Shaping a minibinder against an aminoglycoside N(6')-acetyltransferase

The surface this binder covers is a largely hydrophobic stretch of β-strands, flanked by helices, on an aminoglycoside N(6')-acetyltransferase from Legionellaceae. All structures and binding outcomes here are predicted by computation, and none is measured.

Target sequence: MMPTNMMILLMGIAGTGKKTIGEAITTLASQFRLAHHHAWIDPVLKLLGNDAQVFWSLDDKGWAALNKARDVIFDTMTEVCSKETSFVITYELLANNSWHQEFFNQVQAVAQKRDDIGAVFWTKKGNF

Starting binder, 63 residues: MKFSEDNILSDEKIKEIIEKPTDKKEYLNKGGVSLILYIFKGEKYLILSIDGEPDEPSFIFNQ

The two are predicted to dock like this:
Amino acid sequence: MMPTNMMILLMGIAGTGKKTIGEAITTLASQFRLAHHHAWIDPVLKLLGNDAQVFWSLDDKGWAALNKARDVIFDTMTEVCSKETSFVITYELLANNSWHQEFFNQVQAVAQKRDDIGAVFWTKKGNF
Amino acid sequence: MKFSEDNILSDEKIKEIIEKPTDKKEYLNKGGVSLILYIFKGEKYLILSIDGEPDEPSFIFNQ
């Protein structure tokens, strides 16, 4: 028998129900913990005085701060959390950028260090 | 691996995997939500279904 830790990445455009799907999984399966991307993004944005409208206009220092907050979450998963815990991570598909590949690389690295089976799900259309 | 839409499974492929797998393992199958690992033609596929809709596209990126 092999305990199978999982790292599930829900990717999609805003409004496609990523958080709702993640909450459903973690409610129904207690081995899963939800790492919703707004949980680490929003505290940083609030200190910067930004709302969601200005997210795209962050300068290099703002993006570095967001990346550091994300690093804390991933380091916690890698170094602190039990190997018995599985994760559901949400992230947003953003038009016209390469951040998806960089983000995915970090998720993949965490899964590799934990020996998790990793999977990506594209959330389709919101309610169609 | 490369993060790409080219890795997204089609609905037809998902149906094929679900109908004729060599093996499967259920991680979750209750409350209208299922998360099942399928072995199909020597490959692993993890499929998430919500309310009987097994059409969330996916790919495996470790192992």
């Amino acid at each position: 028998m092999m305990p199978t830790n999982m790292m599930i990445l829900l990717m999609g455009i805003a409004g496609t129900g990523k958080k709702t799907i993640g909450e459903a999984i973690t409610t129904l399966a207690s081995q899963f913990r939800l790492a919703h991307h707004h949980a680490w993004i929003d505290p940083v944005l609030k200190l910067l005085g930004n709302d969601a409208q200005v997210f795209w206009s962050l300068d290099d220092k703002g993006w570095a701060a967001l990346n550091k907050a994300r690093d804390v979450i991933f380091d916690t998963m890698t170094e602190v959390c039990s190997k018995e815990t599985s994760f559901v991570i949400t992230y947003e598909l953003l038009a016209n950028n390469s951040w998806h590949q960089e983000f995915f690389n970090q998720v993949q690295a965490v899964a590799q260090k934990r020996d998790d089976i990793g999977a990506v799900f594209w959330t389709k259309k919101g309610n169609f | 691996m490369k993060f790409s839409e080219d890795n997204i499974l089609s609905d037809e492929k998902i149906k094929e995997i679900i109908e004729k797998p060599t093996d499967k393992k259920e991680y979750l199958n209750k409350g209208g939500v299922s998360l099942i690992l399928y072995i199909f033609k020597g490959e692993k596929y993890l499929i998430l279904s919500i309310d009987g809709e097994p059409d969330e596209p996916s790919f495996i990126f470790n192992q």

Every mutation is in the binder. Each candidate is built from, and compared with, the incumbent, the best design so far.

What do Lys30Glu in strand 1 and Phe59Met in strand 4 do?

Result: Predicted affinity is essentially unchanged, and the starting design stays. Glu30 gives up a hydrogen bond to the backbone of target Leu28. Met59 keeps the old packing on target Phe104, Val120 and Trp122, along with the backbone pairing to Val120.

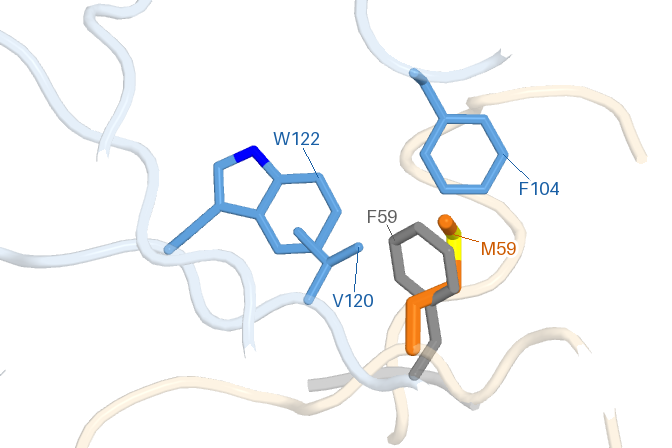
Phe59Met beside target Phe104, Val120 and Trp122, with the old side chain gray, the new one orange and target residues blue. Only one of the repeated predictions is pictured each time, with dashes for its possible hydrogen bonds; the discussion ignores those that don't recur across predictions.

How does a candidate with Ile8Gln, Leu46Trp and Ile50Leu fare?

Result: It is a poorer predicted binder, with no reliable placement on the target. Binder Ile8 loses its hydrophobic character beside target Trp122, and tryptophan may be too bulky where Leu46 meets target Met6, Ala119 and Phe121.

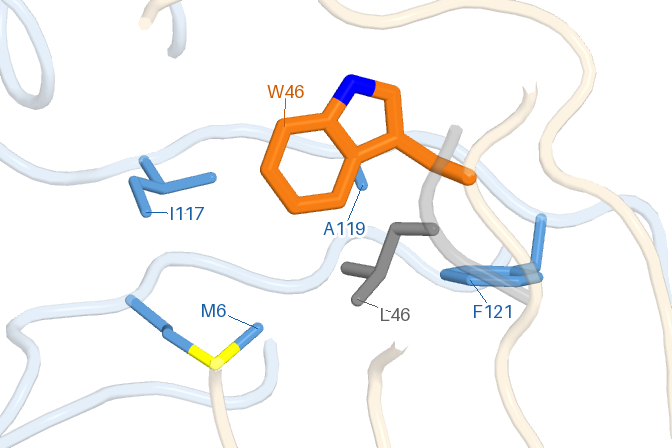
Leu46Trp with target Met6, Ile117, Ala119 and Phe121.

What about Ile60Val alone, in strand 4?

Result: Predicted affinity increases, making this the incumbent. The isoleucine only grazes target Ile117, Gly118 and Ala119, whereas valine packs against Ile117. A shorter branched side chain may let the strand sit more snugly.

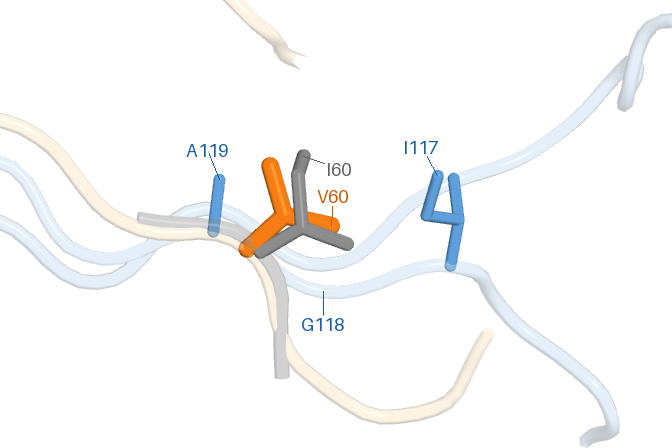
Ile60Val with target Ile117, Gly118 and Ala119.

What follows from Lys2Asn and Lys24Val?

Result: Computed binding goes down. Before and after, these positions merely brush target Gln101 and Met2, respectively. The cost may be indirect, since binder Lys25 and Tyr27 lose contact with target Pro3, and binder Glu5 with target Trp122.

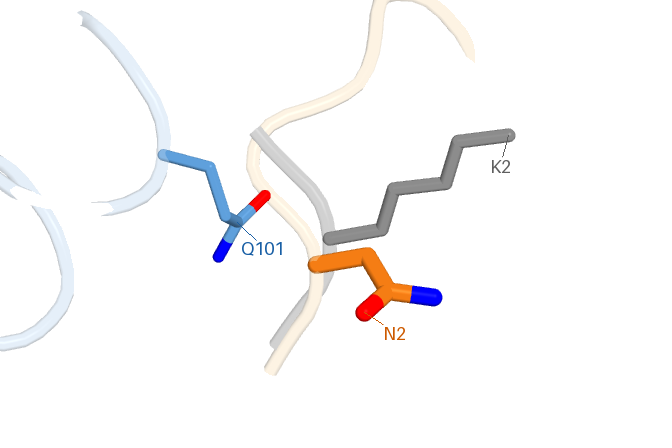
Lys2Asn near target Gln101.

How do the loop mutations Phe3Ala and Asn62His perform?

Result: Predicted affinity decreases sharply, and no dependable complex emerges. Alanine cannot fill the space binder Phe3 occupies among target Met11, Phe104, Val120 and Trp122. Histidine may also disrupt the hydrogen bonds from binder Asn62 to the backbone of target Ala111 and Asp116.

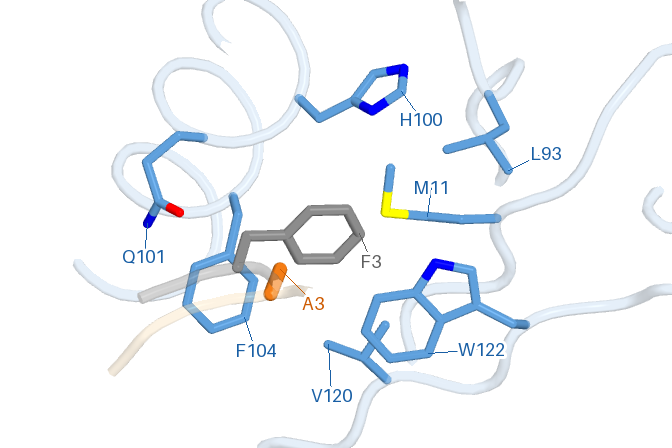
Phe3Ala with target Met11, Phe104, Val120 and Trp122.

What happens with Met1Leu, Val33Trp and Leu46Pro?

Result: The combination is computed to be favorable and becomes the incumbent. In strand 2, Val33 reaches only target Leu28, while tryptophan spreads across target Ile21, Ala24, Ile25, Leu28 and Phe128. Leu1 keeps the old contacts, and Pro46 trades target Phe121 for Ile117. The broader hydrophobic cover is a plausible cause, though no mutation is tested separately.

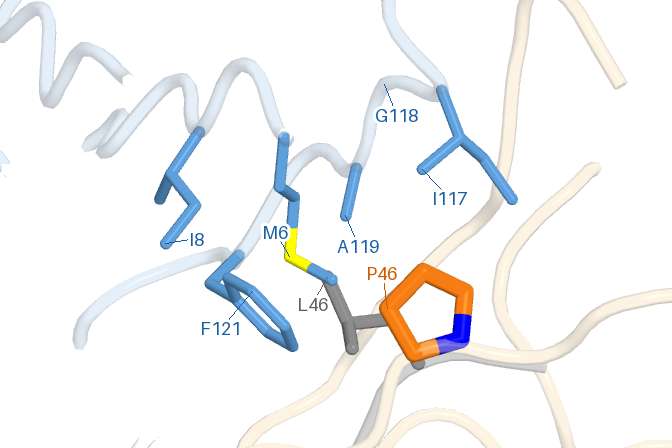
Leu46Pro with target Met6, Ile117, Ala119 and Phe121.

What is the effect of Leu28Asn with Asn62Leu?

Result: Computed binding goes down steeply, leaving no trustworthy pose. Binder Leu28 lies on target Ile25, Leu28 and Ala29, a nonpolar patch ill suited to an amide. Leucine at binder position 62 has no side-chain group for hydrogen bonding. Either change could be responsible.

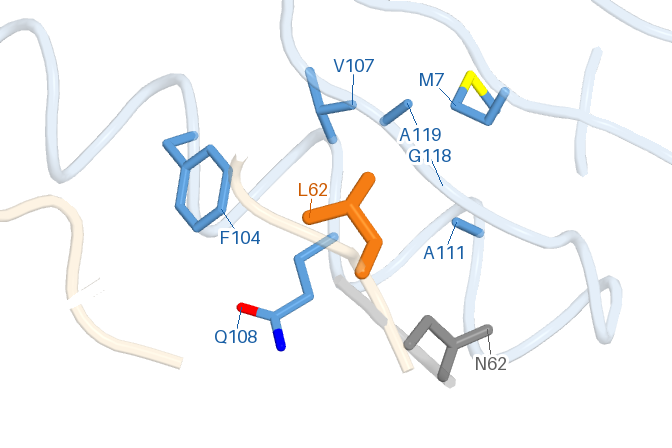
Asn62Leu with target Val107, Gln108, Ala111 and Gly118.

How does Pro57Tyr fare alongside Phe59Met?

Result: This is a much better predicted binder, and it takes over as incumbent. Pro57 rests on target Trp122 and pairs with its backbone; tyrosine drops that bond but covers target Val120, Phe121 and Trp122. Met59 keeps its backbone pairing and now packs only on Val120. Phe59Met appeared earlier in a neutral pair, which hints at the tyrosine, but the two may cooperate.

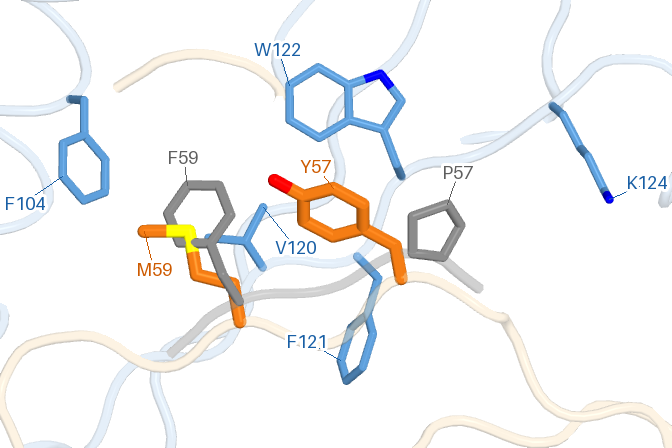
Pro57Tyr and Phe59Met with target Phe104, Val120, Phe121 and Trp122.

What do Leu1Phe, Leu37Ala and Leu48Ile do together?

Result: They are computed to be strongly unfavorable. Phe1 still meets target Phe104, and Ile48 still meets target Phe121. The clearest local change is in strand 2, where Leu37 touches both target Met2 and Ile117 but alanine reaches only Met2.

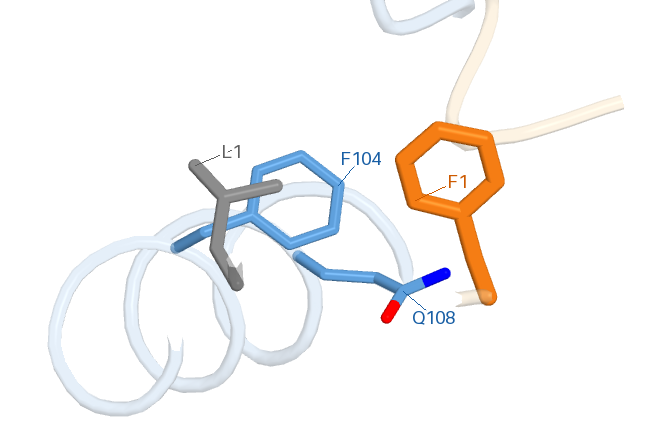
Leu1Phe with target Phe104 and Gln108, the old binder overlaid on the new pose.

What comes of the loop mutations Lys2Glu and Glu56Val?

Result: Computed binding holds about level, so the incumbent stays. Binder position 2 skims target Trp122 with either charge, and Val56 loses only a marginal contact with target Lys124.

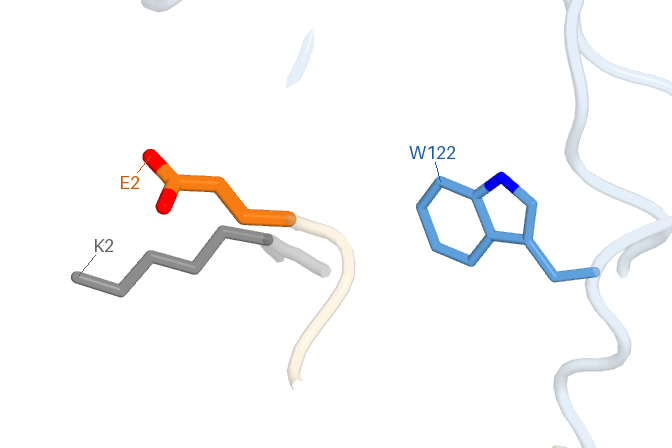
Lys2Glu near target Trp122.

And Glu56Val by itself?

Result: Predicted affinity decreases greatly. Valine now packs on target Phe121 and Trp122, but binder Tyr57 leaves target Val120, Trp33 leaves target Ile25, and Leu35 leaves target Ile8. The new packing may displace more useful contacts. Why Lys2Glu should offset this is unclear from the interface.

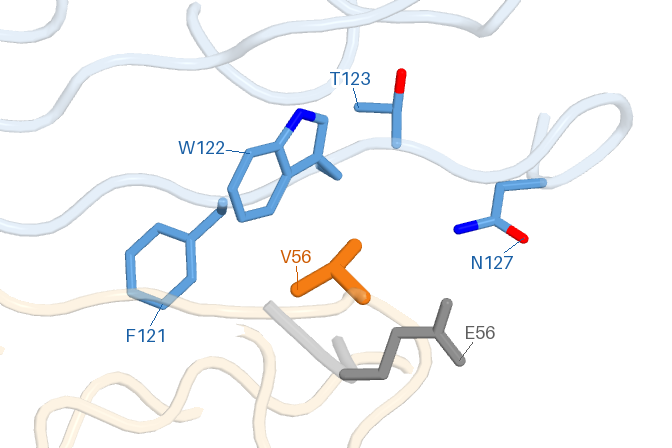
Glu56Val with target Phe121 and Trp122, the old binder overlaid on the new pose.

How do Asp23Leu and Leu28Phe in strand 1 perform?

Result: The candidate is a poorer predicted binder. Leu23 loses a faint contact with target Met2. Phe28 meets the same helical patch as the leucine, but binder Trp33 slips off target Ile25, perhaps crowded by the ring.

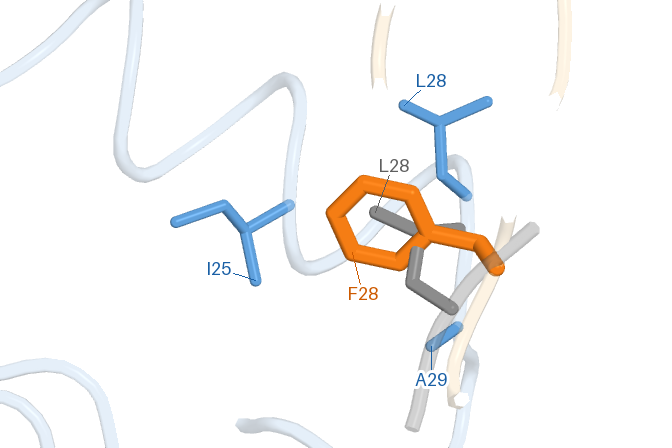
Leu28Phe with target Ile25, Leu28 and Ala29.

What about Leu1Met with Tyr57Gln?

Result: Computed binding goes down. Methionine keeps the leucine's contacts with target Gln101 and Phe104. Gln57 touches target Trp122 and Lys124 but abandons Val120 and Phe121, suggesting that an aromatic ring suits this surface better than an amide.

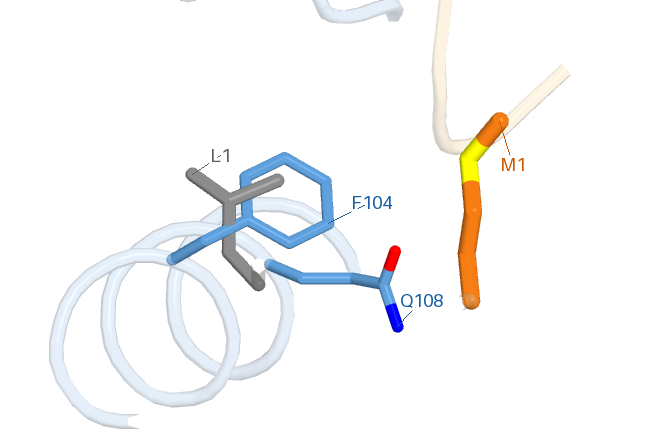
Leu1Met with target Phe104 and Gln108, the old binder overlaid on the new pose.

What happens with Tyr27Phe, Leu37Asn and Glu56Asp?

Result: Predicted affinity decreases heavily, and the binder's position becomes uncertain. Phe27 lacks the hydroxyl with which tyrosine can bond to the backbone of target Pro3, and Asn37 puts a polar group where leucine meets target Ile117. Binder position 56 has little contact to lose, but blame cannot be assigned.

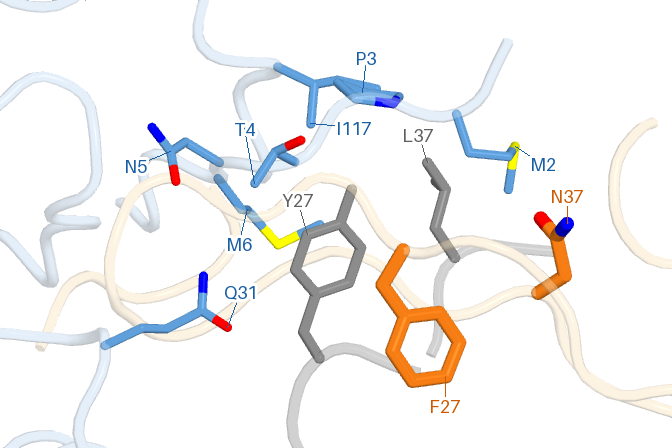
Tyr27Phe and Leu37Asn with target Met2, Pro3, Met6 and Ile117, the variant overlaid on the earlier pose.

How does strand 1 respond to Asp23Met, Lys25Leu and Tyr27Asn?

Result: This is a far poorer predicted binder, and its pose shifts. Binder Lys25 lies along target Met2, Pro3 and Thr4, and Tyr27 against target Asn5, Met6 and Phe32. Leu25 scarcely reaches the target, while Met23 and Asn27 make no lasting contact, so the strand seems to lose its anchor.

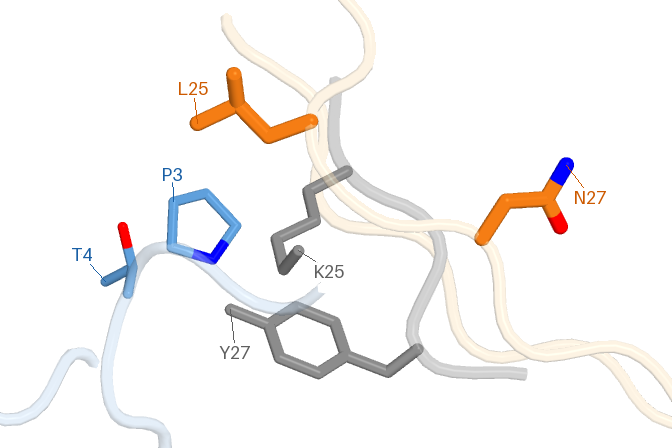
Lys25Leu and Tyr27Asn with target Pro3 and Thr4, the old binder overlaid on the new pose.

What do Ile50Tyr, Asp55Tyr and Glu56Val produce?

Result: The set is computed to be unfavorable. In strand 3, Ile50 packs on target Ile21 and Phe128, contacts that Tyr50 forfeits. Tyr55 picks up Ile21 and Val56 meets target Trp122, but binder Trp33 and Tyr57 again lose target Ile25 and Val120, respectively.

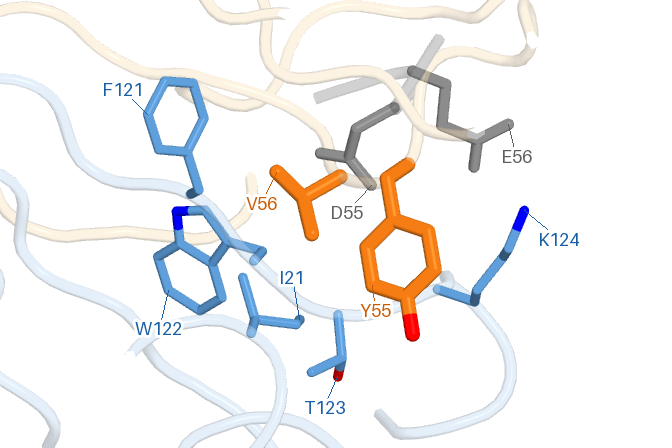
Asp55Tyr and Glu56Val with target Ile21, Phe121 and Trp122.

What does Phe3Leu do alone?

Result: Predicted affinity is about the same, and the incumbent remains. Here binder Phe3 touches only target Trp122, while leucine also reaches target Met11, His100, Phe104 and Val120, and its backbone bonds to Gln101. Added contacts need not raise predicted affinity.

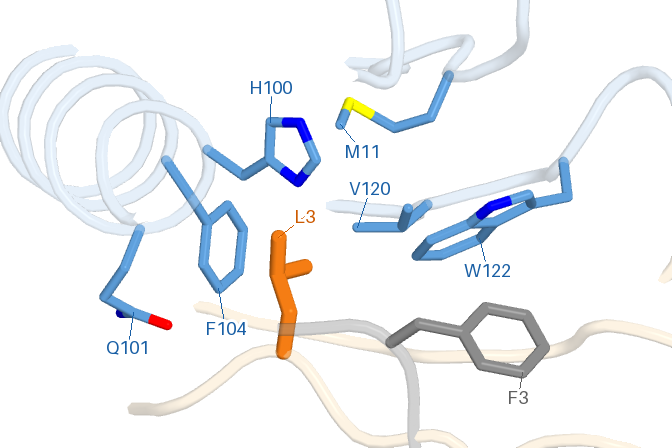
Phe3Leu with target Met11, Phe104, Val120 and Trp122, the old binder overlaid on the new pose.

What does Leu37Ser do alone?

Result: Computed binding goes down sharply. Serine keeps target Met2 but loses Ile117, and binder Pro46, Ile50 and Tyr57 shed contacts too. With the earlier alanine and asparagine candidates, this suggests that the site needs leucine's nonpolar bulk.

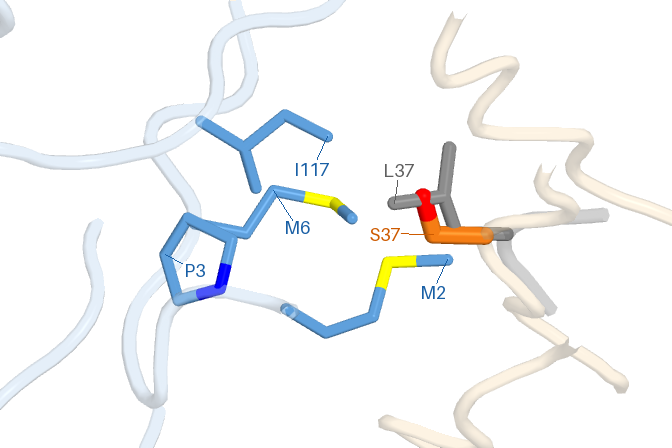
Leu37Ser with target Met2, Pro3, Met6 and Ile117.

The overall best design carries Met1Leu, Val33Trp, Leu46Pro, Pro57Tyr, Phe59Met and Ile60Val. It is a far better predicted binder than the start, with a confidently modelled interface.

Final binder: LKFSEDNILSDEKIKEIIEKPTDKKEYLNKGGWSLILYIFKGEKYPILSIDGEPDEYSMVFNQ

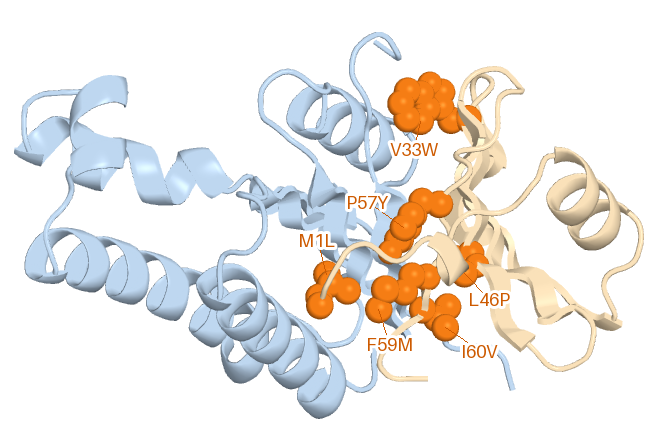
The final complex, with the target pale blue, the binder pale orange and the side chains that differ from the start as orange spheres.

The predictions favor a binder whose strand 4 pairs with the backbone of target Gly118 and Val120, with binder Phe61 against the neighboring helix. Single mutations support leucine at binder position 37 and valine at 60, and allow phenylalanine or leucine at 3. Combined mutations point to aromatics at 33, over the target's Ile21 to Leu28 helix, and at 57, over target Val120 to Trp122. They also favor keeping binder Leu28 and Ile50 for hydrophobic packing, Lys25 along the target's N-terminus, and Tyr27 and Asn62 for hydrogen bonds to target backbone.

The predictions argue against small or polar residues at binder position 37 and, less firmly, against alanine at 3, tryptophan at 46 and valine at 56. New contacts are best avoided when they come at the expense of the packing around them.